User: A tryptophan sits beside a tyrosine in one loop of my target, the zinc finger CGNR domain-containing protein from Alphaproteobacteria. What does this site ask of a 69-residue minibinder?

Target: MIRADLCLEFANTRYWRGQPTPTETLNGPEDLAAWSSANGGPKAAKPLASPEFDRAIELRELIHRLFDTHAQGKAPPVRDIEALNQALAMAPARTTLHRERTGYSWDVDFKSGTALALLAPVLWSAGDLLAGPRLDRVRRCANPECGWVFLDDSRAGKRRWCSMQSCGNRAKAKRHYHKSREG

Starting binder: MSIKELVEKFLAATSSEEMTSIAREIVEKFGDHEARRELSKQMKKYGDKKKKKRAIFIYLVYKIKRELQ

The predicted pose of the binder on its target:
């Protein structure tokens, strides 16, 4: 099963985007393969060759740009929508279901060894999120240094932080610091 | 133990069980943002030498993150 926010999780593999020197976590094809494996990517996928790894990183930045622009209340550039359309058209389609013990999953044909094949579930997630009713719940993290985008699945629809464990707690600690200095 | 010390121990660890235990402590105590930032900082001194360990850290952090959600 493809998580609704899988594409946002991929976009968020680059950390602290609002800082002068963001933290890159995908520094080679082996890192991307590990991320893919942990997030339900194609089984038995091997690390991509270098040009395809570079393509995967370009796709990540496209996806982040699309959702970050939307989360700011702006329309994404037409060329970015067109790039996503072309990627979806060239990626493996959702044509084959595999029976699991507790349901079904989509098979991905990874014969080509391409970024598009590896990231097909990510591209499907992006298309589904953009075309679906939950697009208006995509938010920018309120921490200006973070730069992450997330799907707000909270009951009130007013989530401000990508996670309470990190940016939420950071805001809480900053508030206590200022309060103790004033007090 | 500080996050710096824990990431150092992760990079020195030689068993799957040890790596998993350390990664869990890092994520539970400090969260994934700080874990990834500290790993990135320490990896600067290794170049390509520990790239497999870096990939294992990525895998474990995402697995543990999902367990905590």
């Amino acid at each position: 099963m493809i998580r609704a926010d899988l594409c946002l999780e991929f976009a968020n593999t680059r950390y602290w985007r609002g800082q002068p020197t963001p933290t890159e976590t995908l520094n080679g094809p082996e890192d991307l393969a590990a991320w893919s494996s942990a997030n339900g990517g194609p089984k038995a996928a091997k690390p991509l060759a270098s040009p395809e790894f570079d393509r995967a990183i370009e796709l990540r930045e496209l996806i982040h740009r699309l959702f970050d622009t939307h989360a700011q209340g702006k329309a994404p550039p037409v060329r970015d929508i067109e790039a996503l359309n072309q990627a979806l058209a060239m990626a493996p389609a959702r044509t084959t279901l595999h029976r699991e013990r507790t349901g079904y999953s989509w098979d991905v044909d990874f014969k080509s060894g391409t970024a598009l094949a590896l990231l097909a579930p990510v591209l499907w997630s992006a298309g589904d999120l953009l075309a679906g009713p939950r697009l208006d719940r995509v938010r920018r993290c309120a921490n200006p240094e973070c730069g992450w985008v997330f799907l707000d699945d909270s009951r009130a629809g007013k989530r401000r932080w990508c996670s309470m464990q990190s940016c939420g707690n950071r805001a809480k600690a900053k508030r206590h610091y200022h309060k103790s200095r004033e007090g | 133990m500080s996050i710096k010390e824990l990431v150092e121990k992760f990079l020195a660890a030689t068993s799957s069980e040890e790596m998993t235990s350390i990664a869990r402590e890092i994520v539970e105590k400090f969260g994934d943002h700080e874990a990834r930032r500290e790993l990135s900082k320490q990896m600067k001194k290794y170049g390509d030498k520990k790239k497999k360990k870096r990939a294992i850290f990525i895998y474990l952090v995402y697995k543990i993150k999902r367990e905590l959600q």

Expert: All structures and outcomes here come from model predictions, not experiments. Each variant is compared with the parent sequence, meaning the best design so far.

User: Take V27N, Y62I and R66Q together. The binder's Val27 backbone hydrogen-bonds to target Gln165, Tyr62 rests on target Trp35, and Arg66 lies against target Arg3. Which binds more tightly, variant or parent?

Expert: The parent, by a large predicted margin. The variant has no reliable docked position. Losing aromatic contact with Trp35 may matter, but no mutation can be singled out.

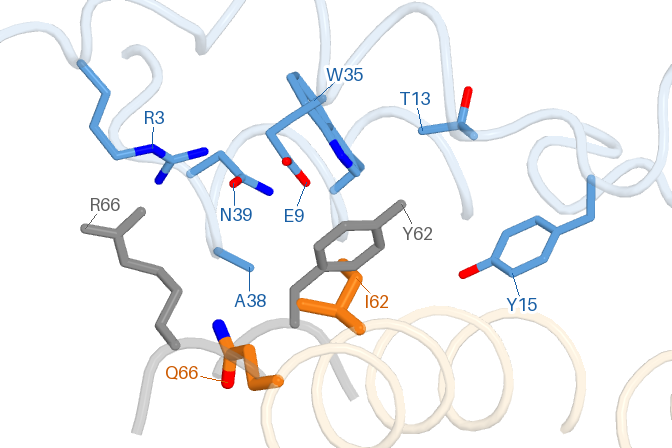
Y62I and R66Q near target Trp35 and Arg3, with old side chains gray, new ones orange and target residues blue. The close-ups each come from a single predicted structure, whose polar contacts are dashed; the description keeps to bonds found in a majority of the models.

User: Binder Arg54 forms salt bridges with target Glu30 and Asp31. Is R54A likely to reinforce the interaction?

Expert: No, it is predicted to undermine it severely, leaving no trustworthy pose. Alanine presumably leaves that acidic pair without a charged partner.

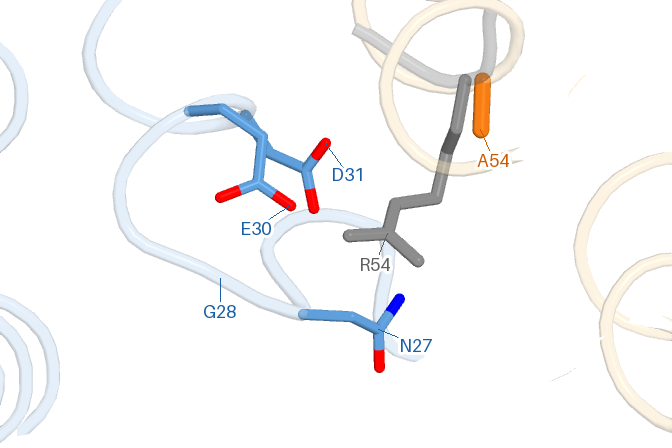
R54A near target Glu30 and Asp31, with the variant overlaid on the parent's pose.

User: Lys4, in the binder's first helix, has no consistent target contact. Is binding better or worse after K4E?

Expert: Better, in the prediction, so K4E joins the parent sequence. Glu4 makes no steady contact either. Elsewhere, binder Asp32 gains contact with target Tyr15 and Arg66 stops packing against target Arg3, so any benefit is probably indirect.

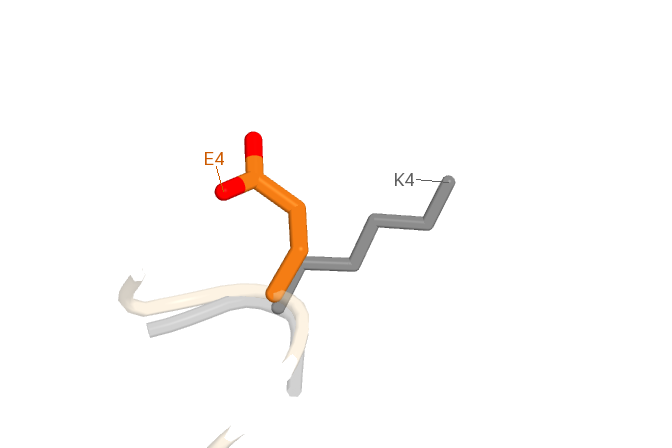
K4E, with no target residue near enough to draw.

User: Binder Lys51 lies against target Glu30 in a salt bridge. Does K51Y improve binding?

Expert: No, predicted binding declines sharply, with no dependable placement. Tyrosine probably cannot replace the charge pairing.

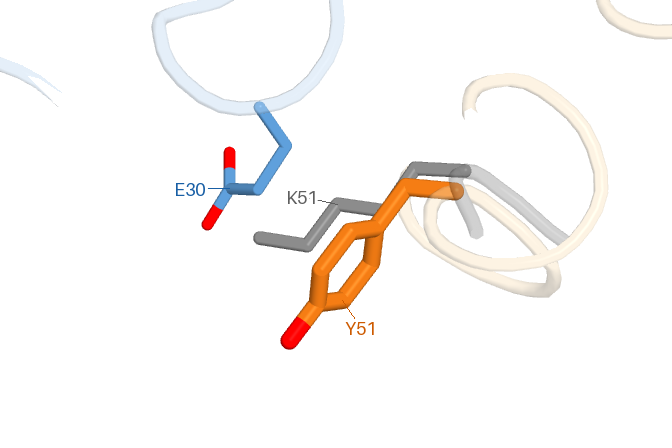
K51Y beside target Glu30.

User: Binder Arg54 pairs with target Asp31, Ala55 touches Glu30, and Leu68 grazes Gln165. Would R54Q, A55F and L68Y strengthen the grip?

Expert: No, the modelled grip is far weaker and the pose uncertain. Losing arginine's charge fits the R54A result, though either new ring could contribute.

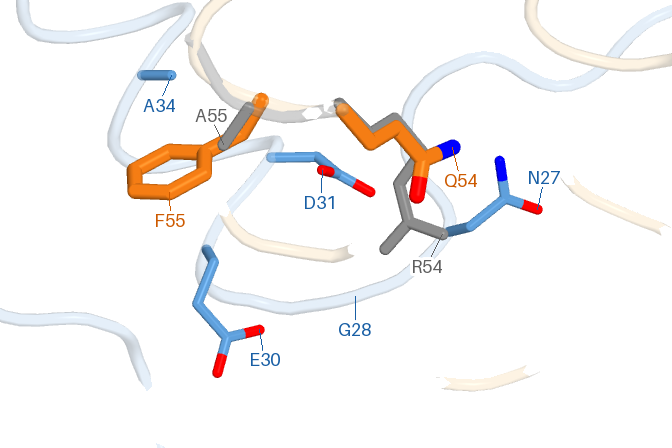
A55F and R54Q near target Glu30 and Asp31, overlaid on the parent's pose.

User: K51F also replaces the lysine paired with target Glu30. Which binds more tightly, variant or parent?

Expert: The parent is predicted to, by far, and the variant finds no convincing pose. With or without a hydroxyl, a neutral ring seems a poor partner for this carboxylate.

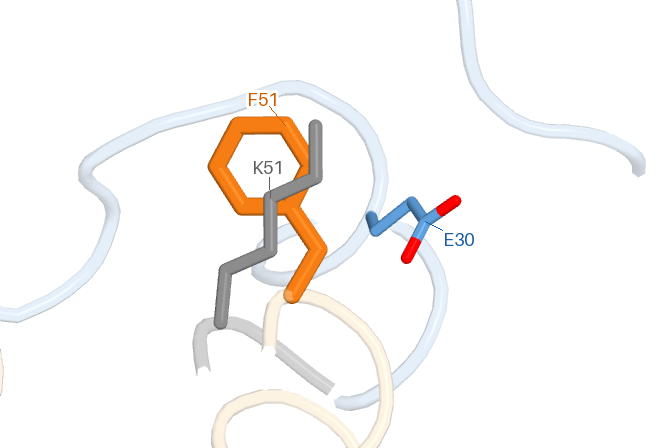
K51F beside target Glu30.

User: Binder His33 nestles among target Tyr15, Trp16, Cys146, Trp148, Ser166 and Cys167, hydrogen-bonding to Trp16 and Ser166. Arg36 touches Tyr15 and Thr25, and Arg37 touches Trp16 and bonds to Gln19. Are H33S, R36K and R37F likely to reinforce the interaction?

Expert: No, the prediction has it badly undermined. Ser33 keeps Trp148 and bonds to Tyr15 and Ser163, but loses most of histidine's neighbors. Lys36 keeps only Tyr15, while Phe37 lies on Tyr15 and Trp16. An underfilled pocket at 33 is plausible, but that mutation isn't isolated.

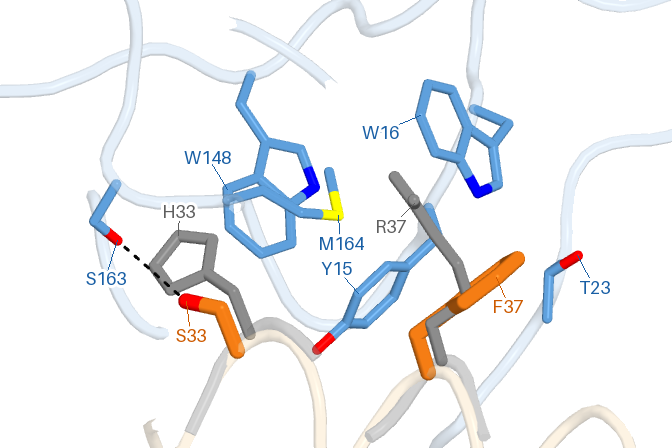
H33S and R37F near target Tyr15, Trp16 and Trp148, with the old binder overlaid on the new pose.

User: Binder Tyr59 covers target Ser37 and Ala38. Better or worse after Y59S?

Expert: Much worse, according to the model, which cannot place the binder confidently. Serine is probably too small to cover that stretch of helix.

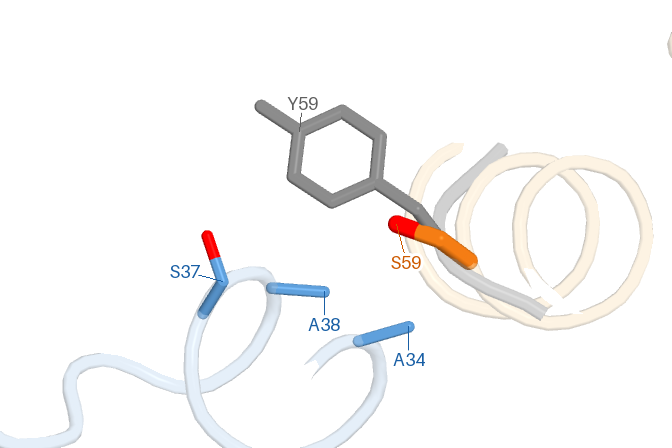
Y59S near target Ser37 and Ala38, overlaid on the parent's pose.

User: In this parent, binder Arg66 sits near target Arg3, forms a salt bridge with Glu9 and bonds to Asn39. Does R66K improve binding?

Expert: No, computed binding falls steeply. Lysine bonds to the Ala38 backbone and stays near the positive Arg3, but loses Glu9 and Asn39. Arginine's longer, branched tip may be what reaches both.

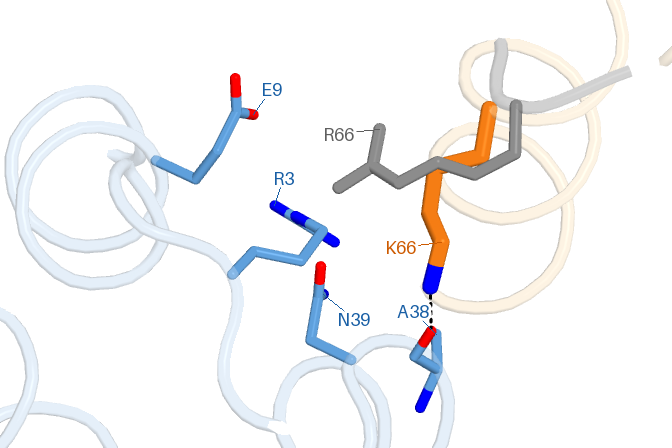
R66K among target Arg3, Glu9, Ala38 and Asn39.

User: Binder Arg37 touches target Trp16 and bonds to Gln19, close to the like-charged Arg170. Would R37N strengthen the grip?

Expert: No, it is predicted to weaken it. Asn37 touches Tyr15 and Trp16 and bonds to the latter, while binder Asp32 loses Tyr15. These contacts don't clearly explain the decline.

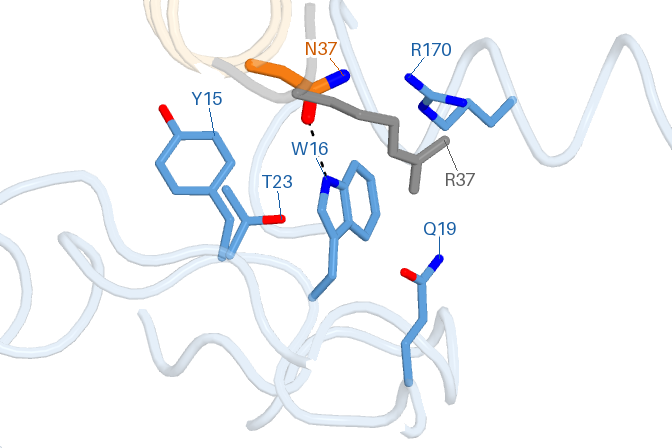
R37N near target Tyr15, Trp16 and Gln19.

User: H33L alone replaces the histidine lodged among target Tyr15, Trp16 and Trp148 and bonded to Ser166. Which binds more tightly?

Expert: The parent, by a wide computed margin, and the variant's placement is unreliable. The pocket seems to prefer a flat, hydrogen-bonding ring to purely greasy bulk.

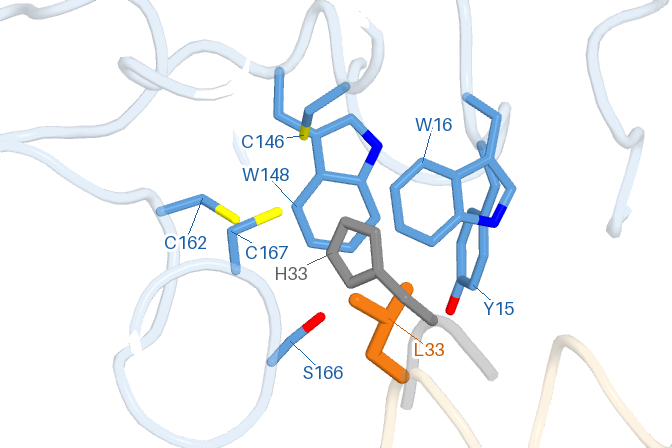
H33L among target Tyr15, Trp16, Trp148 and Ser166.

User: Binder Glu28 and Lys41 have no steady contacts, and Arg37 meets target Trp16 and Gln19. Are E28K, R37F and K41E likely to reinforce the interaction?

Expert: Yes, it is predicted to be reinforced, and all three carry forward. Phe37 lies against target Tyr15, Trp16 and Thr23, Glu41 bonds to Thr23, and Lys28 stays uninvolved. Aromatic packing and less repulsion from Arg170 may help, but the credit can't be divided.

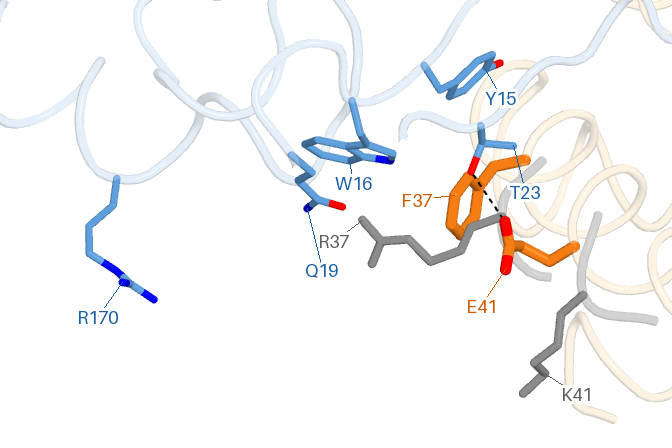
R37F and K41E near target Tyr15, Trp16 and Thr23.

User: Binder Lys29 lacks a steady contact, Arg36 bonds to target Tyr15, and Phe37 touches Tyr15, Trp16 and Thr23. Better or worse after K29E, R36F and F37E?

Expert: Better, as modelled, making this the parent sequence. Phe36 rests on Tyr15 and Thr25, Glu37 touches and bonds to Trp16, and Glu29 stays uninvolved. Binder Asp32 also regains Tyr15. The ring at 36 may take over packing against Tyr15, though no mutation is tested alone.

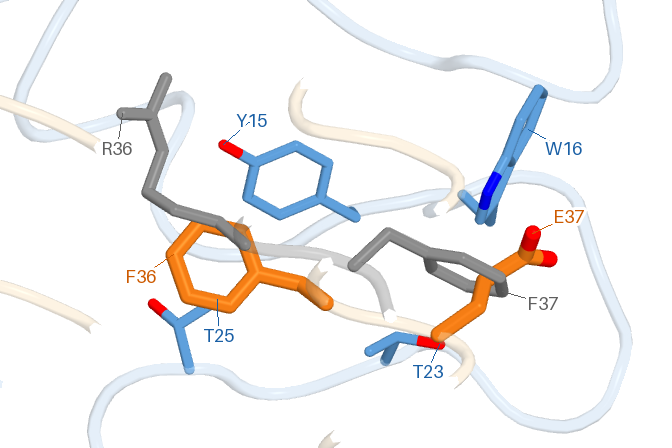
F37E and R36F near target Tyr15, Trp16 and Thr25.

User: Binder Lys28 grazes target Gln165, Glu29 has no steady partner, and Glu37 bonds to Trp16. Do K28E, E29K and E37K improve binding?

Expert: No, predicted binding is on a par, so the parent stays. Lys37 still touches Trp16 but bonds to Gln19 instead, and contacts at 28 and 29 are unchanged. Charge at these positions seems flexible, unless the effects cancel.

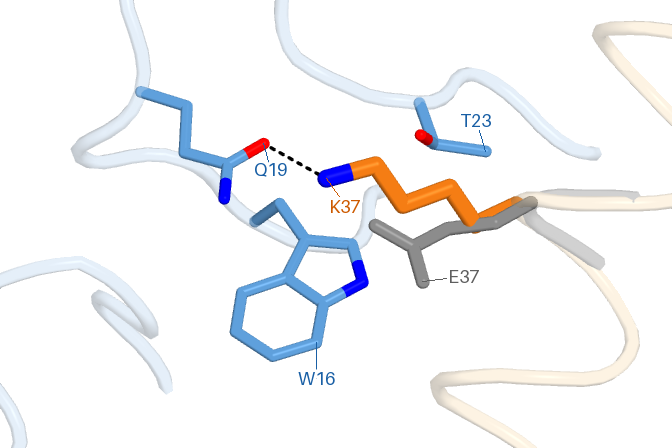
E37K near target Trp16 and Gln19.

User: Binder Phe36 touches target Tyr15 and Thr25, Glu37 bonds to Trp16, and Ala55 touches Glu30. Would F36M, E37K and A55T strengthen the grip?

Expert: No, the modelled grip stays roughly where it was, and none is kept. Met36 holds the same neighbors, and Lys37 meets Trp16 and Gln19. Thr55 adds a bond to Asp31, while binder Ile58 loses target Ala34 and Trp35. Position 36 apparently needn't be aromatic.

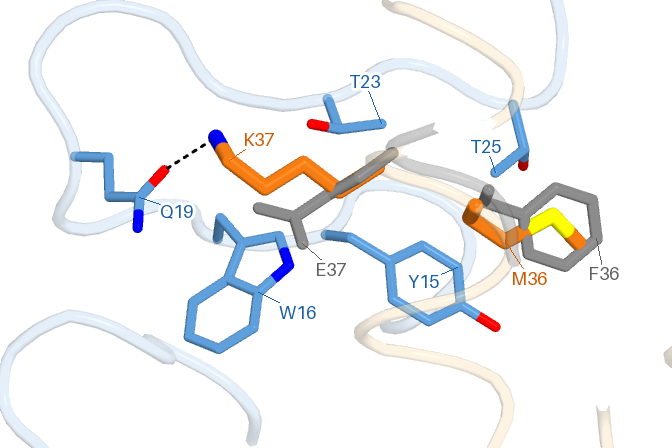
E37K and F36M near target Tyr15, Trp16, Gln19 and Thr25.

User: Binder Phe36 rests on target Tyr15 and Thr25, Ser40 skims Thr23, and Arg54 pairs with Asp31. With F36W, S40T and R54Q, which design binds more tightly?

Expert: The parent is expected to, by a long way. Trp36 adds a bond to Tyr15, Thr40 settles against Thr23, and Gln54 bonds to Asp31 and the Thr25 backbone. Given R54A, the lost salt bridge is the leading suspect.

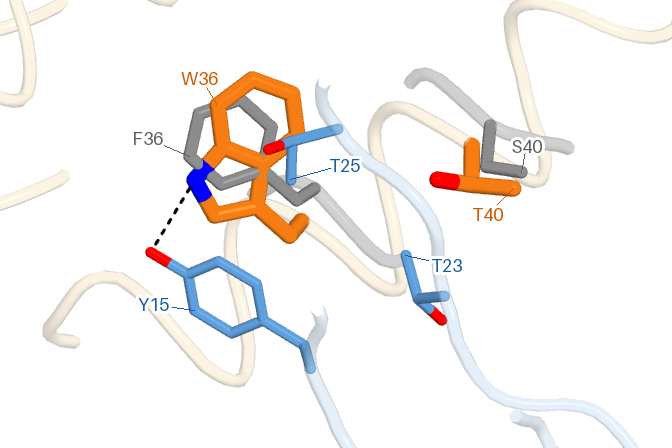
F36W and S40T near target Tyr15, Thr23 and Thr25.

User: Binder Ala55 touches target Glu30, Ile58 lies on Asp31, Ala34 and Trp35, and Tyr62 rests on Trp35 while bonding to Tyr15. Are A55S, I58M and Y62R likely to reinforce the interaction?

Expert: No, they are predicted to undermine it heavily. Ser55 only brushes Asp31, Met58 touches Thr25 and Asp31, and Arg62 bonds to Thr25. None covers Trp35, which may explain the combined loss.

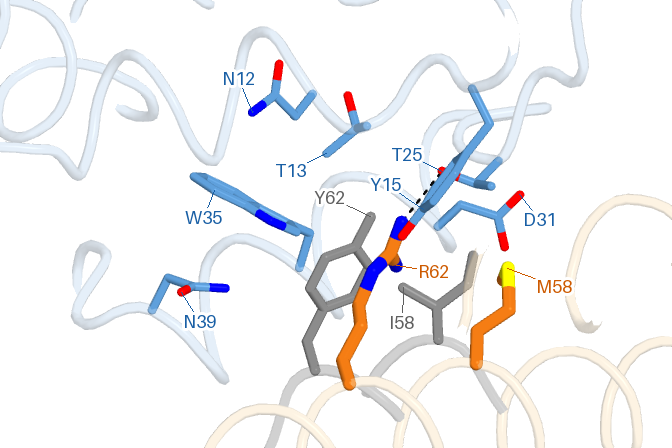
Y62R and I58M near target Thr25, Asp31 and Trp35.

User: Binder Asp32 touches and hydrogen-bonds to target Tyr15. Better or worse after D32V?

Expert: Neither, predicted binding is similar and the parent stays. Valine contacts Tyr15 and Trp148, perhaps trading the hydrogen bond for comparable nonpolar packing.

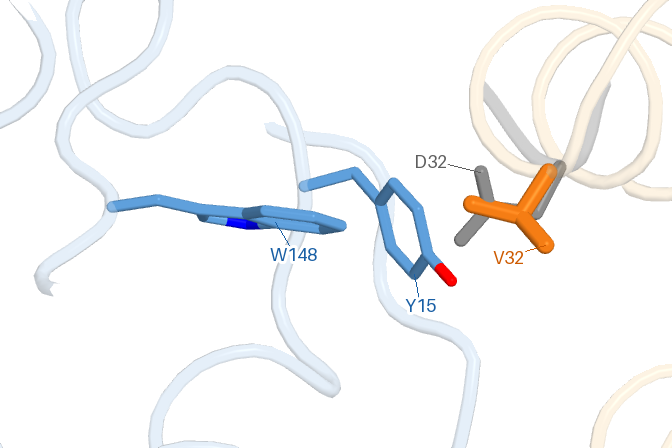
D32V near target Tyr15 and Trp148.

User: Which design is best overall, and what does this target want?

Expert: The best carries K4E, E28K, K29E, R36F, R37E and K41E. It is predicted to bind far better than the start, with a confidently modelled interface.

Final binder: MSIEELVEKFLAATSSEEMTSIAREIVKEFGDHEAFEELSEQMKKYGDKKKKKRAIFIYLVYKIKRELQ

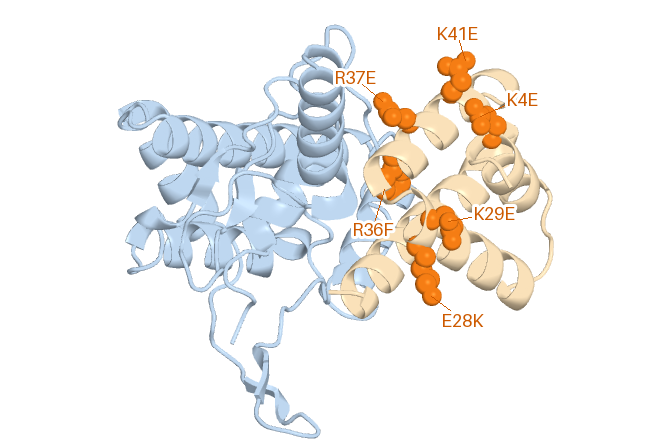
The final complex, with the target pale blue, the binder pale orange and side chains that differ from the start as orange spheres.

The predictions favor two contact patches. On the binder's third helix, they favor histidine at 33 among target Tyr15, Trp16, Trp148 and Ser166, and a hydrophobic phenylalanine or methionine at 36 against Tyr15 and Thr25. Position 32 accepts aspartate or valine. Position 37, beside Trp16, accepts varied side chains in combination, though asparagine alone fares worse.

On the fourth helix, they favor Arg54 facing target Asp31 and Tyr59 over target Ser37 and Ala38. Ile58 and Tyr62 covering Trp35 also look important, on evidence from combined mutations only. Lys51 and Arg66 are favored too, although their salt bridges are not steady features of the final model. Away from the interface, Glu4 is preferred to lysine.

The predictions argue against removing positive charge opposite target Glu30 and Asp31, shrinking binder Tyr59, uncovering target Trp35, or substituting leucine at 33 or lysine at 66.